# Nanobody designs against an alphaproteobacterial thioredoxin

Target, thioredoxin from Alphaproteobacteria: MNDAPDTPDSQATMKMAELRANGLRLAIDCPHCNRFRYISDRRFPDDVTLTRLAKKLTCARCQNPEVHVLAISKDEKTGFWPAERS

Starting nanobody, numbered sequentially along the chain: QVQLVESGGGLVQAGGSLRLSCAASGFTGSIYRAHWYRQAPGKEREWVAAIFWDSGNTHYADSVKGRFTISRDNAKNTVYLQMNSLKPEDTAVYYCNVLLVNRVGVLKDYWGQGTQVTVSS

The predicted pose of the binder on its target:
């Protein structure tokens, strides 16, 4: 019941430097229109957090400003990343 | 180790109903969102429905809107698909797909083994 697992909020303080160092991919997920896309981390400075990015980005499809910005890991066994949704 | 176990598939006549379940276990993190996909013989796997775990927001493919309902039970870490007004074209293997956040804050997706749904005319 109260074993609250790690949430996207616990990742929210992760910085671009940490994401890059761990080989993770940056993704944007729109809860309004269900669009899930990987985005490039290259243009964001090392000290920018996922929370900061979520405040700056909007959904490209529906313009929703309340998007989730996520750090995604691949499946270690298969090497596949979670699939995008347009 | 993470396990997703689907159940509830079977043979049903057109117009009938089935309820699929997908129970997630073997993790210490949390579910971020869940999906149902399906794959009919000779066709590519297609997305069917999604649910965001915290908000409960749902999304559906056009082909199933009004007939299928995705839901979840937070206490059981289980996602459901209620399928009503079934048609022969709904015949497929149904897969659950879950994005989990582990204890170190990393999101990964996981897939179930699939459950067969067959709708006869």

All structures and binding effects described here are computed predictions, and none has been measured.

## Design 1

How do Y32F in CDR1 and R103P in CDR3 affect the starting nanobody, the first incumbent?

Prediction: The pair is predicted to impair binding, and the model finds no reliable pose. Binder Y32 lies against target D29, H68 and L70, hydrogen-bonding to D29 and H68, while binder R103 only grazes target D6. Phenylalanine lacks the hydroxyl and proline restricts the backbone, so either could be responsible.

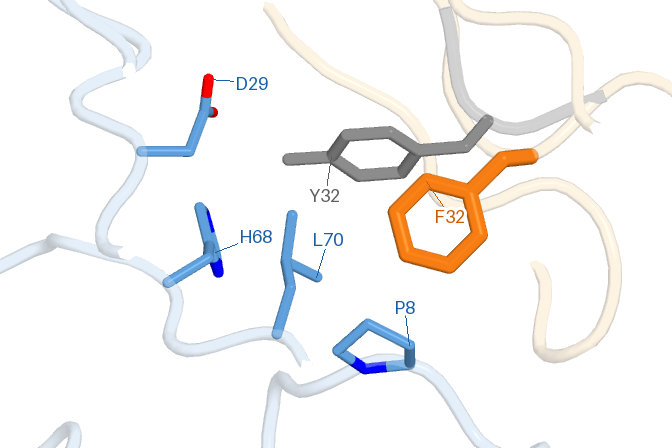
Y32F is shown with the old side chain in gray, the new one in orange, and target P8, D29, H68 and L70 in blue. Dashes in these pictures mark polar contacts in a single prediction; some don't hold up in repeat predictions, and the text doesn't count them.

## Design 2

What does F52M in CDR2 do?

Prediction: This design is predicted to bind more weakly. Binder F52 rests against target D29, P31 and H68, whereas the methionine variant has no dependable placement. A flat, rigid ring probably suits this surface better than a flexible chain.

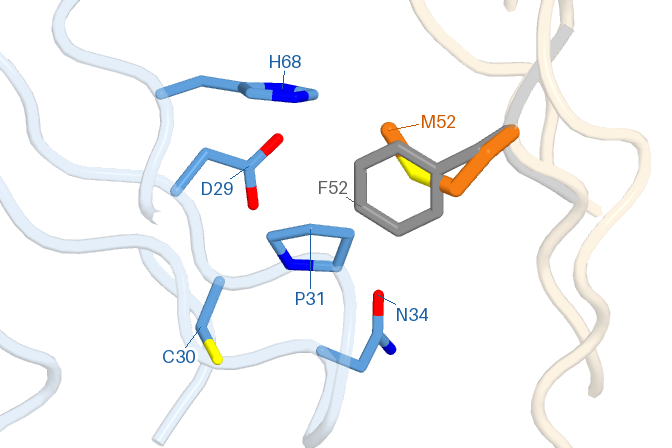
F52M is laid onto the earlier pose, near target D29, P31 and H68.

## Design 3

What happens with R33Y in CDR1 and H59N in CDR2?

Prediction: Together they are predicted to diminish binding, leaving the pose uncertain. Binder R33 forms a salt bridge with target D29 and a hydrogen bond to N34, despite the like charge of target R85 nearby. Binder H59 hydrogen-bonds to the target's P31 backbone and touches its H32, C33 and N34. The loss of either the charge or the ring could matter.

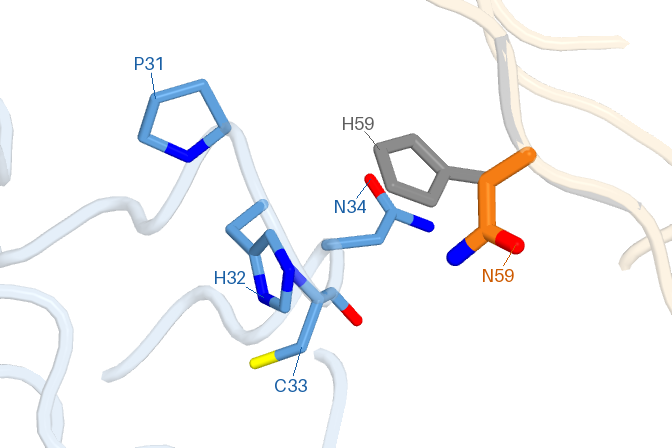
H59N is laid onto the earlier pose, beside target P31, H32, C33 and N34.

## Design 4

How does R33Q fare alongside V106L in CDR3?

Prediction: The design is predicted to bind more weakly and cannot be placed with confidence. Neutral glutamine cannot keep the salt bridge to target D29, and leucine reshapes a side chain that meets target L24 and S73. Their effects cannot be separated.

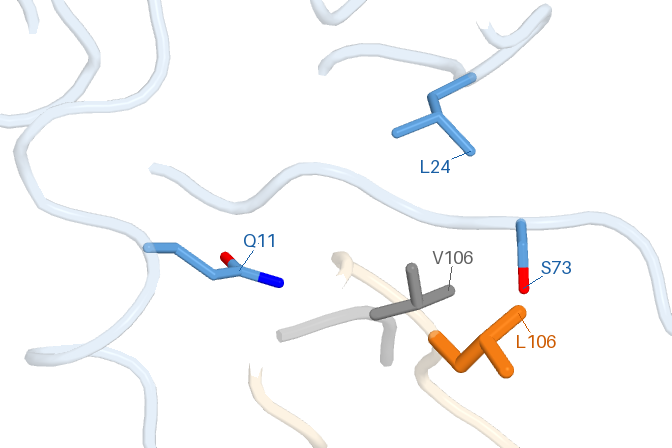
V106L is shown near target Q11, L24 and S73.

## Design 5

What follows from D109F in CDR3?

Prediction: Phenylalanine is predicted to impair binding, with no trustworthy pose emerging. Binder D109 sits against target P82. Aromatic rings often pair well with proline, but this spot may favor a slimmer or charged side chain.

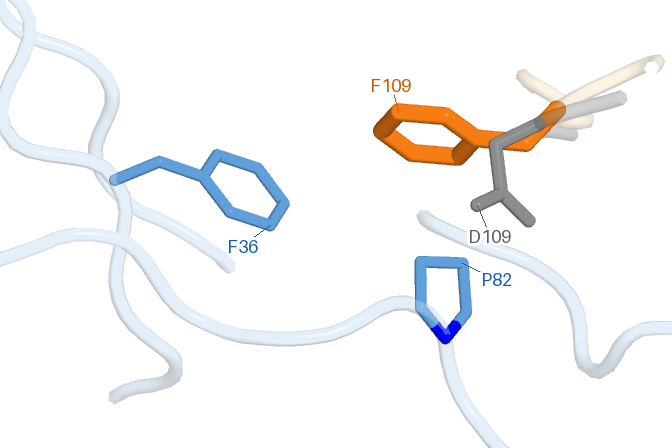
D109F is shown with target F36 and P82.

## Design 6

What is the effect of Y32G in CDR1 with F52T in CDR2?

Prediction: These substitutions are predicted to diminish binding, and the pose is unresolved. Both remove rings that cover target D29 and H68. Glycine and threonine are probably too small to replace them, though each one's share is unknown.

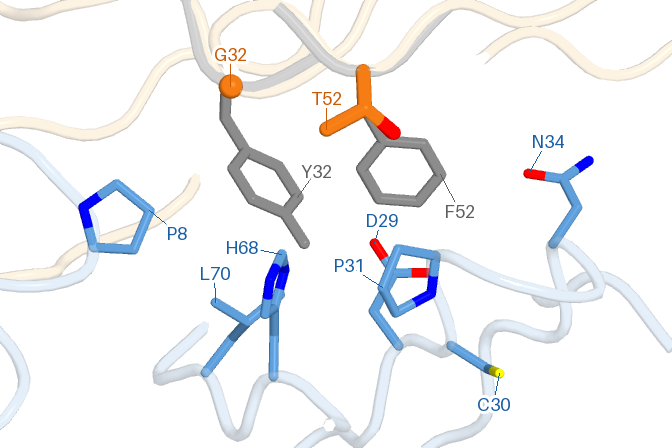
Y32G and F52T are laid onto the earlier pose, around target D29, P31, H68 and L70.

## Design 7

How does D109E in CDR3 compare with the incumbent?

Prediction: It is predicted to bind far more tightly and becomes the incumbent. Glutamate keeps the charge, reaches one carbon further and still touches target P82. Elsewhere, binder R33 gains contact with target F36 and loses its hydrogen bond to N34. These small changes do not explain so large a gain.

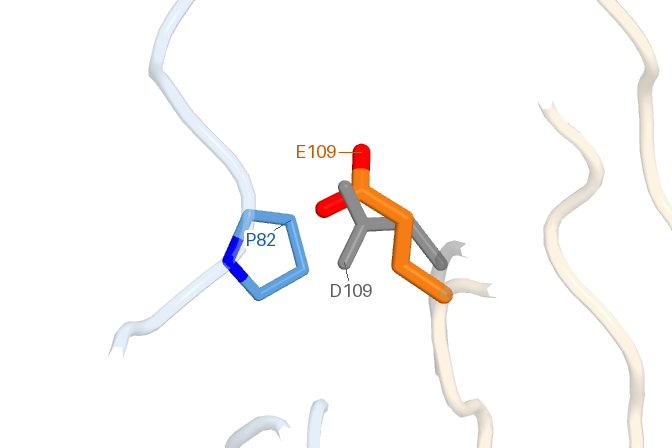
D109E is shown beside target P82.

## Design 8

What does G105D in CDR3 do?

Prediction: It is predicted to impair binding greatly. Binder G105 only skims target Q11 in the incumbent; aspartate brushes target Q11 and A12, and the pose shifts. The new charge finds no firm partner in this arrangement, which may contribute.

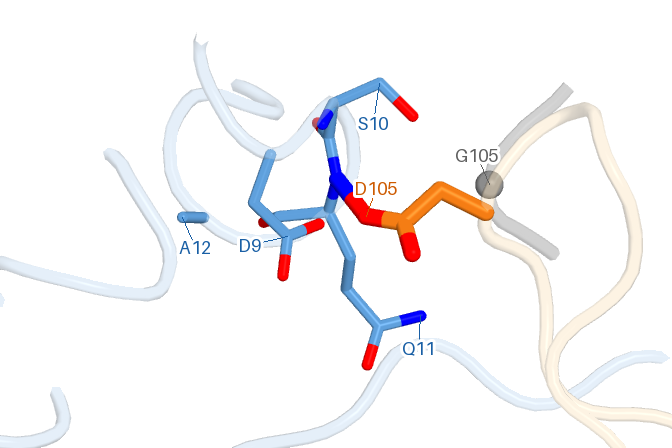
G105D is shown near target D9, S10, Q11 and A12.

## Design 9

What comes of L99W in CDR3?

Prediction: Tryptophan is predicted to boost binding, and this design takes over as incumbent. Binder L99 has no lasting target contact, but W99 reaches target F36 and P82, plausibly filling a nonpolar gap. Binder R33 trades its contact with target F36 for the hydrogen bond to N34 and is no longer close to R85. A salt bridge between binder K108 and target E76 is lost.

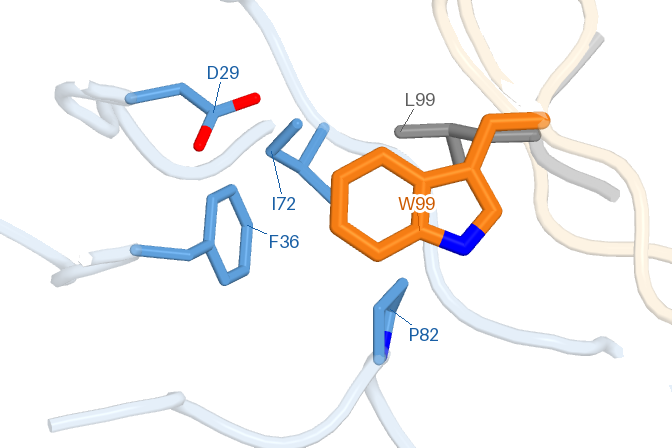
L99W is shown among target D29, F36, I72 and P82.

## Design 10

How do G105D and V106I, neighbors in CDR3, fare together?

Prediction: The pair is predicted to improve binding, and both substitutions pass into the new incumbent. Where glycine makes only glancing contacts, binder D105 settles against target T13 and M14 and hydrogen-bonds to the M14 backbone. Binder I106 keeps valine's contact with target L24 and exchanges S73 for nonpolar M14. Binder K108 regains its salt bridge to target E76, while binder V101 leaves target Q11.

Given design 8, the aspartate seems to depend on its surroundings. I106, W99 or both may help it fit, and neither new substitution can take sole credit.

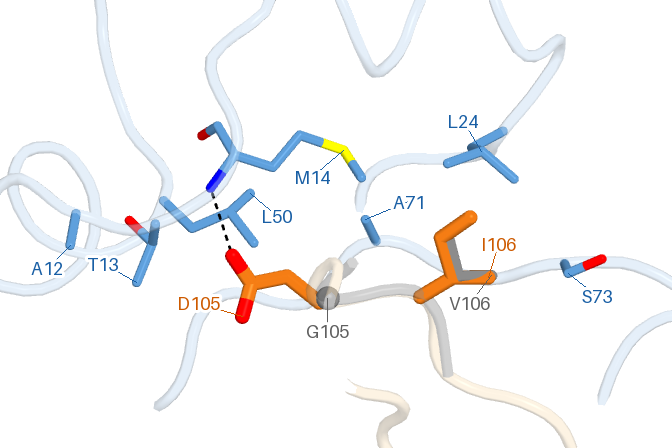
G105D and V106I are shown with target T13, M14, L24 and S73.

## Design 11

What happens with H35Y in CDR1?

Prediction: This design is predicted to bind much more weakly. Both histidine and tyrosine make only faint contact with target R85. However, binder Y32, D105 and I106 lose their close fit against target D29, T13 and M14, respectively. The larger ring may disturb the binder's loops indirectly.

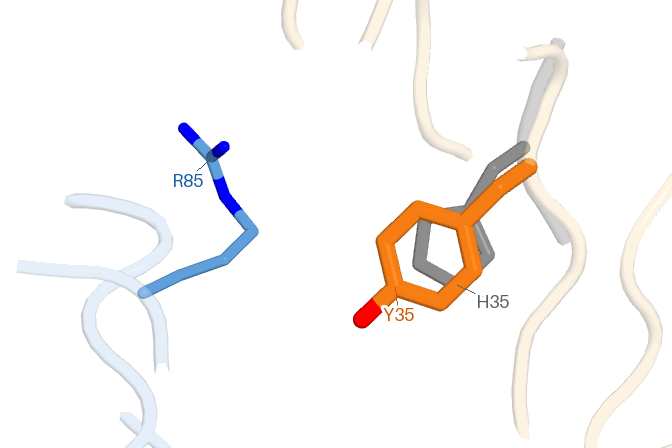
H35Y is shown near target R85.

## Design 12

What is the effect of F52L and H59Y, both in CDR2?

Prediction: They are predicted to diminish binding sharply, and no convincing pose remains. Leucine removes the flat ring beside target P31 and H68, while tyrosine puts a longer side chain where histidine bonds to the target's P31 backbone. Either could spoil the fit.

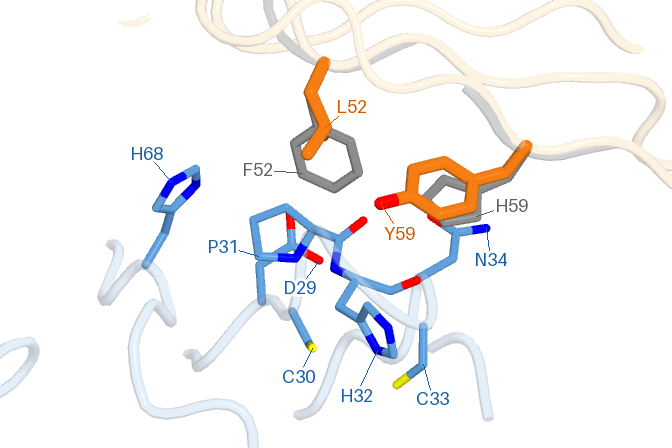
F52L and H59Y are laid onto the earlier pose, near target P31, H32, N34 and H68.

## Design 13

How does H59N in CDR2 fare alone?

Prediction: Asparagine is predicted to impair binding severely. It still touches target N34 but loses the P31 backbone bond and the contacts with target H32 and C33. Further away, binder D105 loses its bond to target M14, and binder K108 leaves target S73. Polarity alone appears insufficient without histidine's reach and shape.

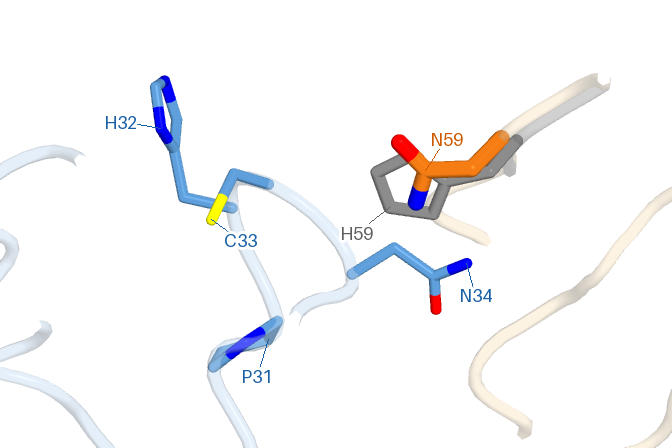
H59N is shown beside target P31, H32, C33 and N34.

## Design 14

What does H59L do at the same position?

Prediction: The leucine variant is predicted to bind far more weakly. Of histidine's target contacts it keeps only N34, and binder D105 also slips off target T13. Leucine offers bulk but no side-chain hydrogen bond, suggesting that this target loop needs both shape and a well-placed donor.

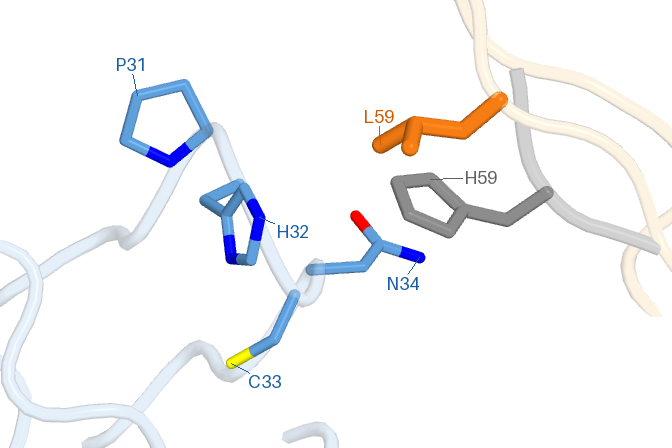
H59L is shown beside target P31, H32, C33 and N34.

## Design 15

What follows from Y32N in CDR1?

Prediction: It is predicted to diminish binding greatly, with the pose left in doubt. Asparagine can form hydrogen bonds but is probably too short to replace tyrosine's bonds to target D29 and H68 while also covering L70.

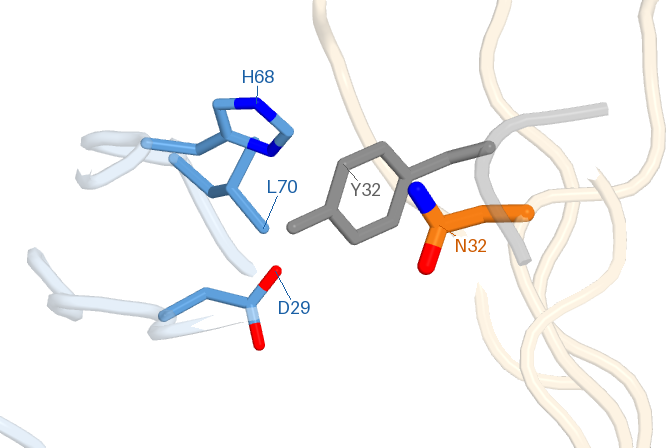
Y32N is shown with target D29, H68 and L70.

## Design 16

How does R33D in CDR1 compare with the incumbent?

Prediction: The charge reversal is predicted to impair binding heavily. Arginine's links to target D29 and N34 disappear, and the nanobody adopts a different pose in which binder D33 forms a salt bridge with target R25. Repulsion from target D29 is a likely cause, and the need for a positive charge would also fit designs 3 and 4.

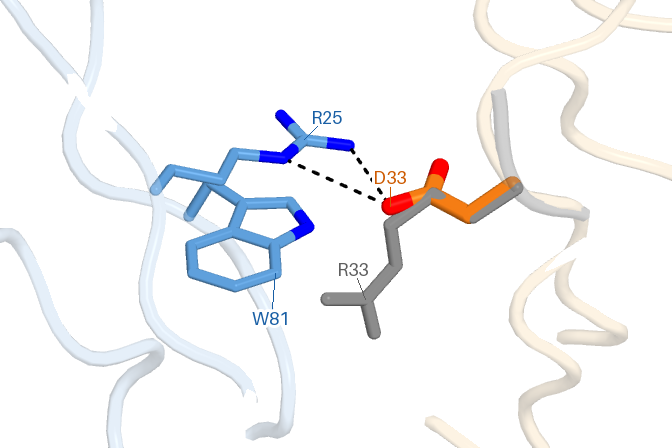
R33D is shown with the old binder laid onto the new pose, near target R25 and W81.

## Design 17

What happens with N57D in CDR2 and I106L in CDR3?

Prediction: The combination is predicted to bind more weakly, so the incumbent stays. Binder position 57 only brushes target P31 either way. Binder L106 keeps target M14 and L24 and adds A71. Binder R103 gains a salt bridge to target E18, and binder D105 gains contact with target L50 and a backbone hydrogen bond with A71.

Meanwhile, binder F52 loses target H68, and binder L107 loses target L70. Those contacts may outweigh the new ones, but neither substitution can be singled out.

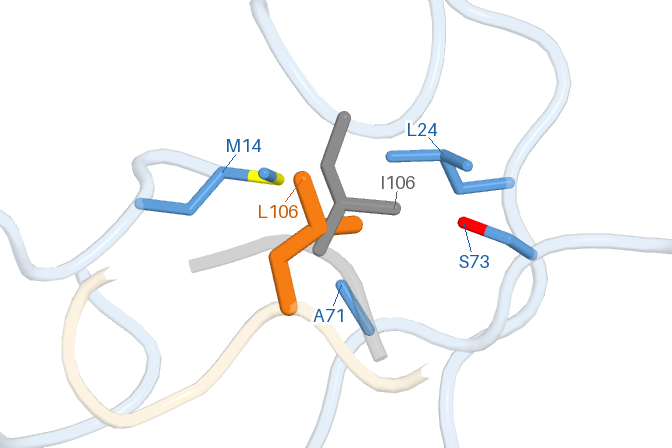
I106L is shown with target M14, L24, A71 and S73.

## The best design

Design 10, carrying L99W, G105D, V106I and D109E, is predicted to bind far more tightly than the starting nanobody, and its modelled interface is confident.

Final sequence: QVQLVESGGGLVQAGGSLRLSCAASGFTGSIYRAHWYRQAPGKEREWVAAIFWDSGNTHYADSVKGRFTISRDNAKNTVYLQMNSLKPEDTAVYYCNVWLVNRVDILKEYWGQGTQVTVSS

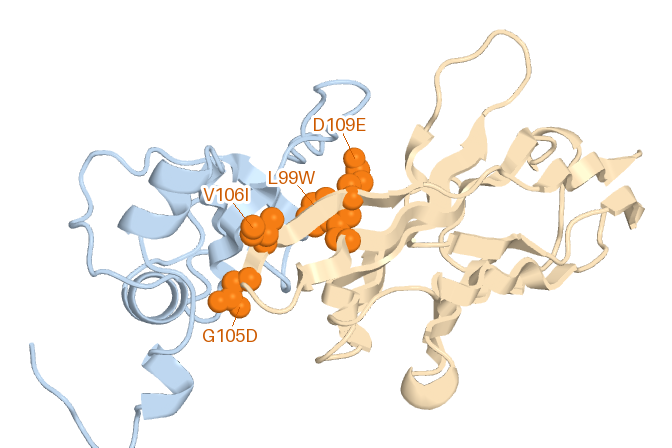
The final complex shows the target in pale blue, the binder in pale orange, and the side chains that differ from the start as orange spheres.

## What this target wants from a binder

The predictions favor keeping the CDR1 and CDR2 residues around target D29, H68 and the P31 loop. In the binder, that means a hydrogen-bonding aromatic at Y32, a positive charge at R33, a flat nonpolar ring at F52 and a ring that donates a hydrogen bond at H59.

In CDR3, they favor a large aromatic at 99 against target F36 and P82, glutamate at 109, and D105 together with I106 beside target M14. Other contacts are retained but untested by substitution: binder L107 covers target L70 and I72 and pairs backbones with A71 and S73, binder K108 bridges to target E76, and framework Y37 and W47 meet target R85.

The predictions argue against shrinking binder position 32, replacing F52 or H59, reversing the charge at 33, and placing tyrosine at 35 or phenylalanine at 109. They also disfavor adding D105 without the accompanying CDR3 substitutions.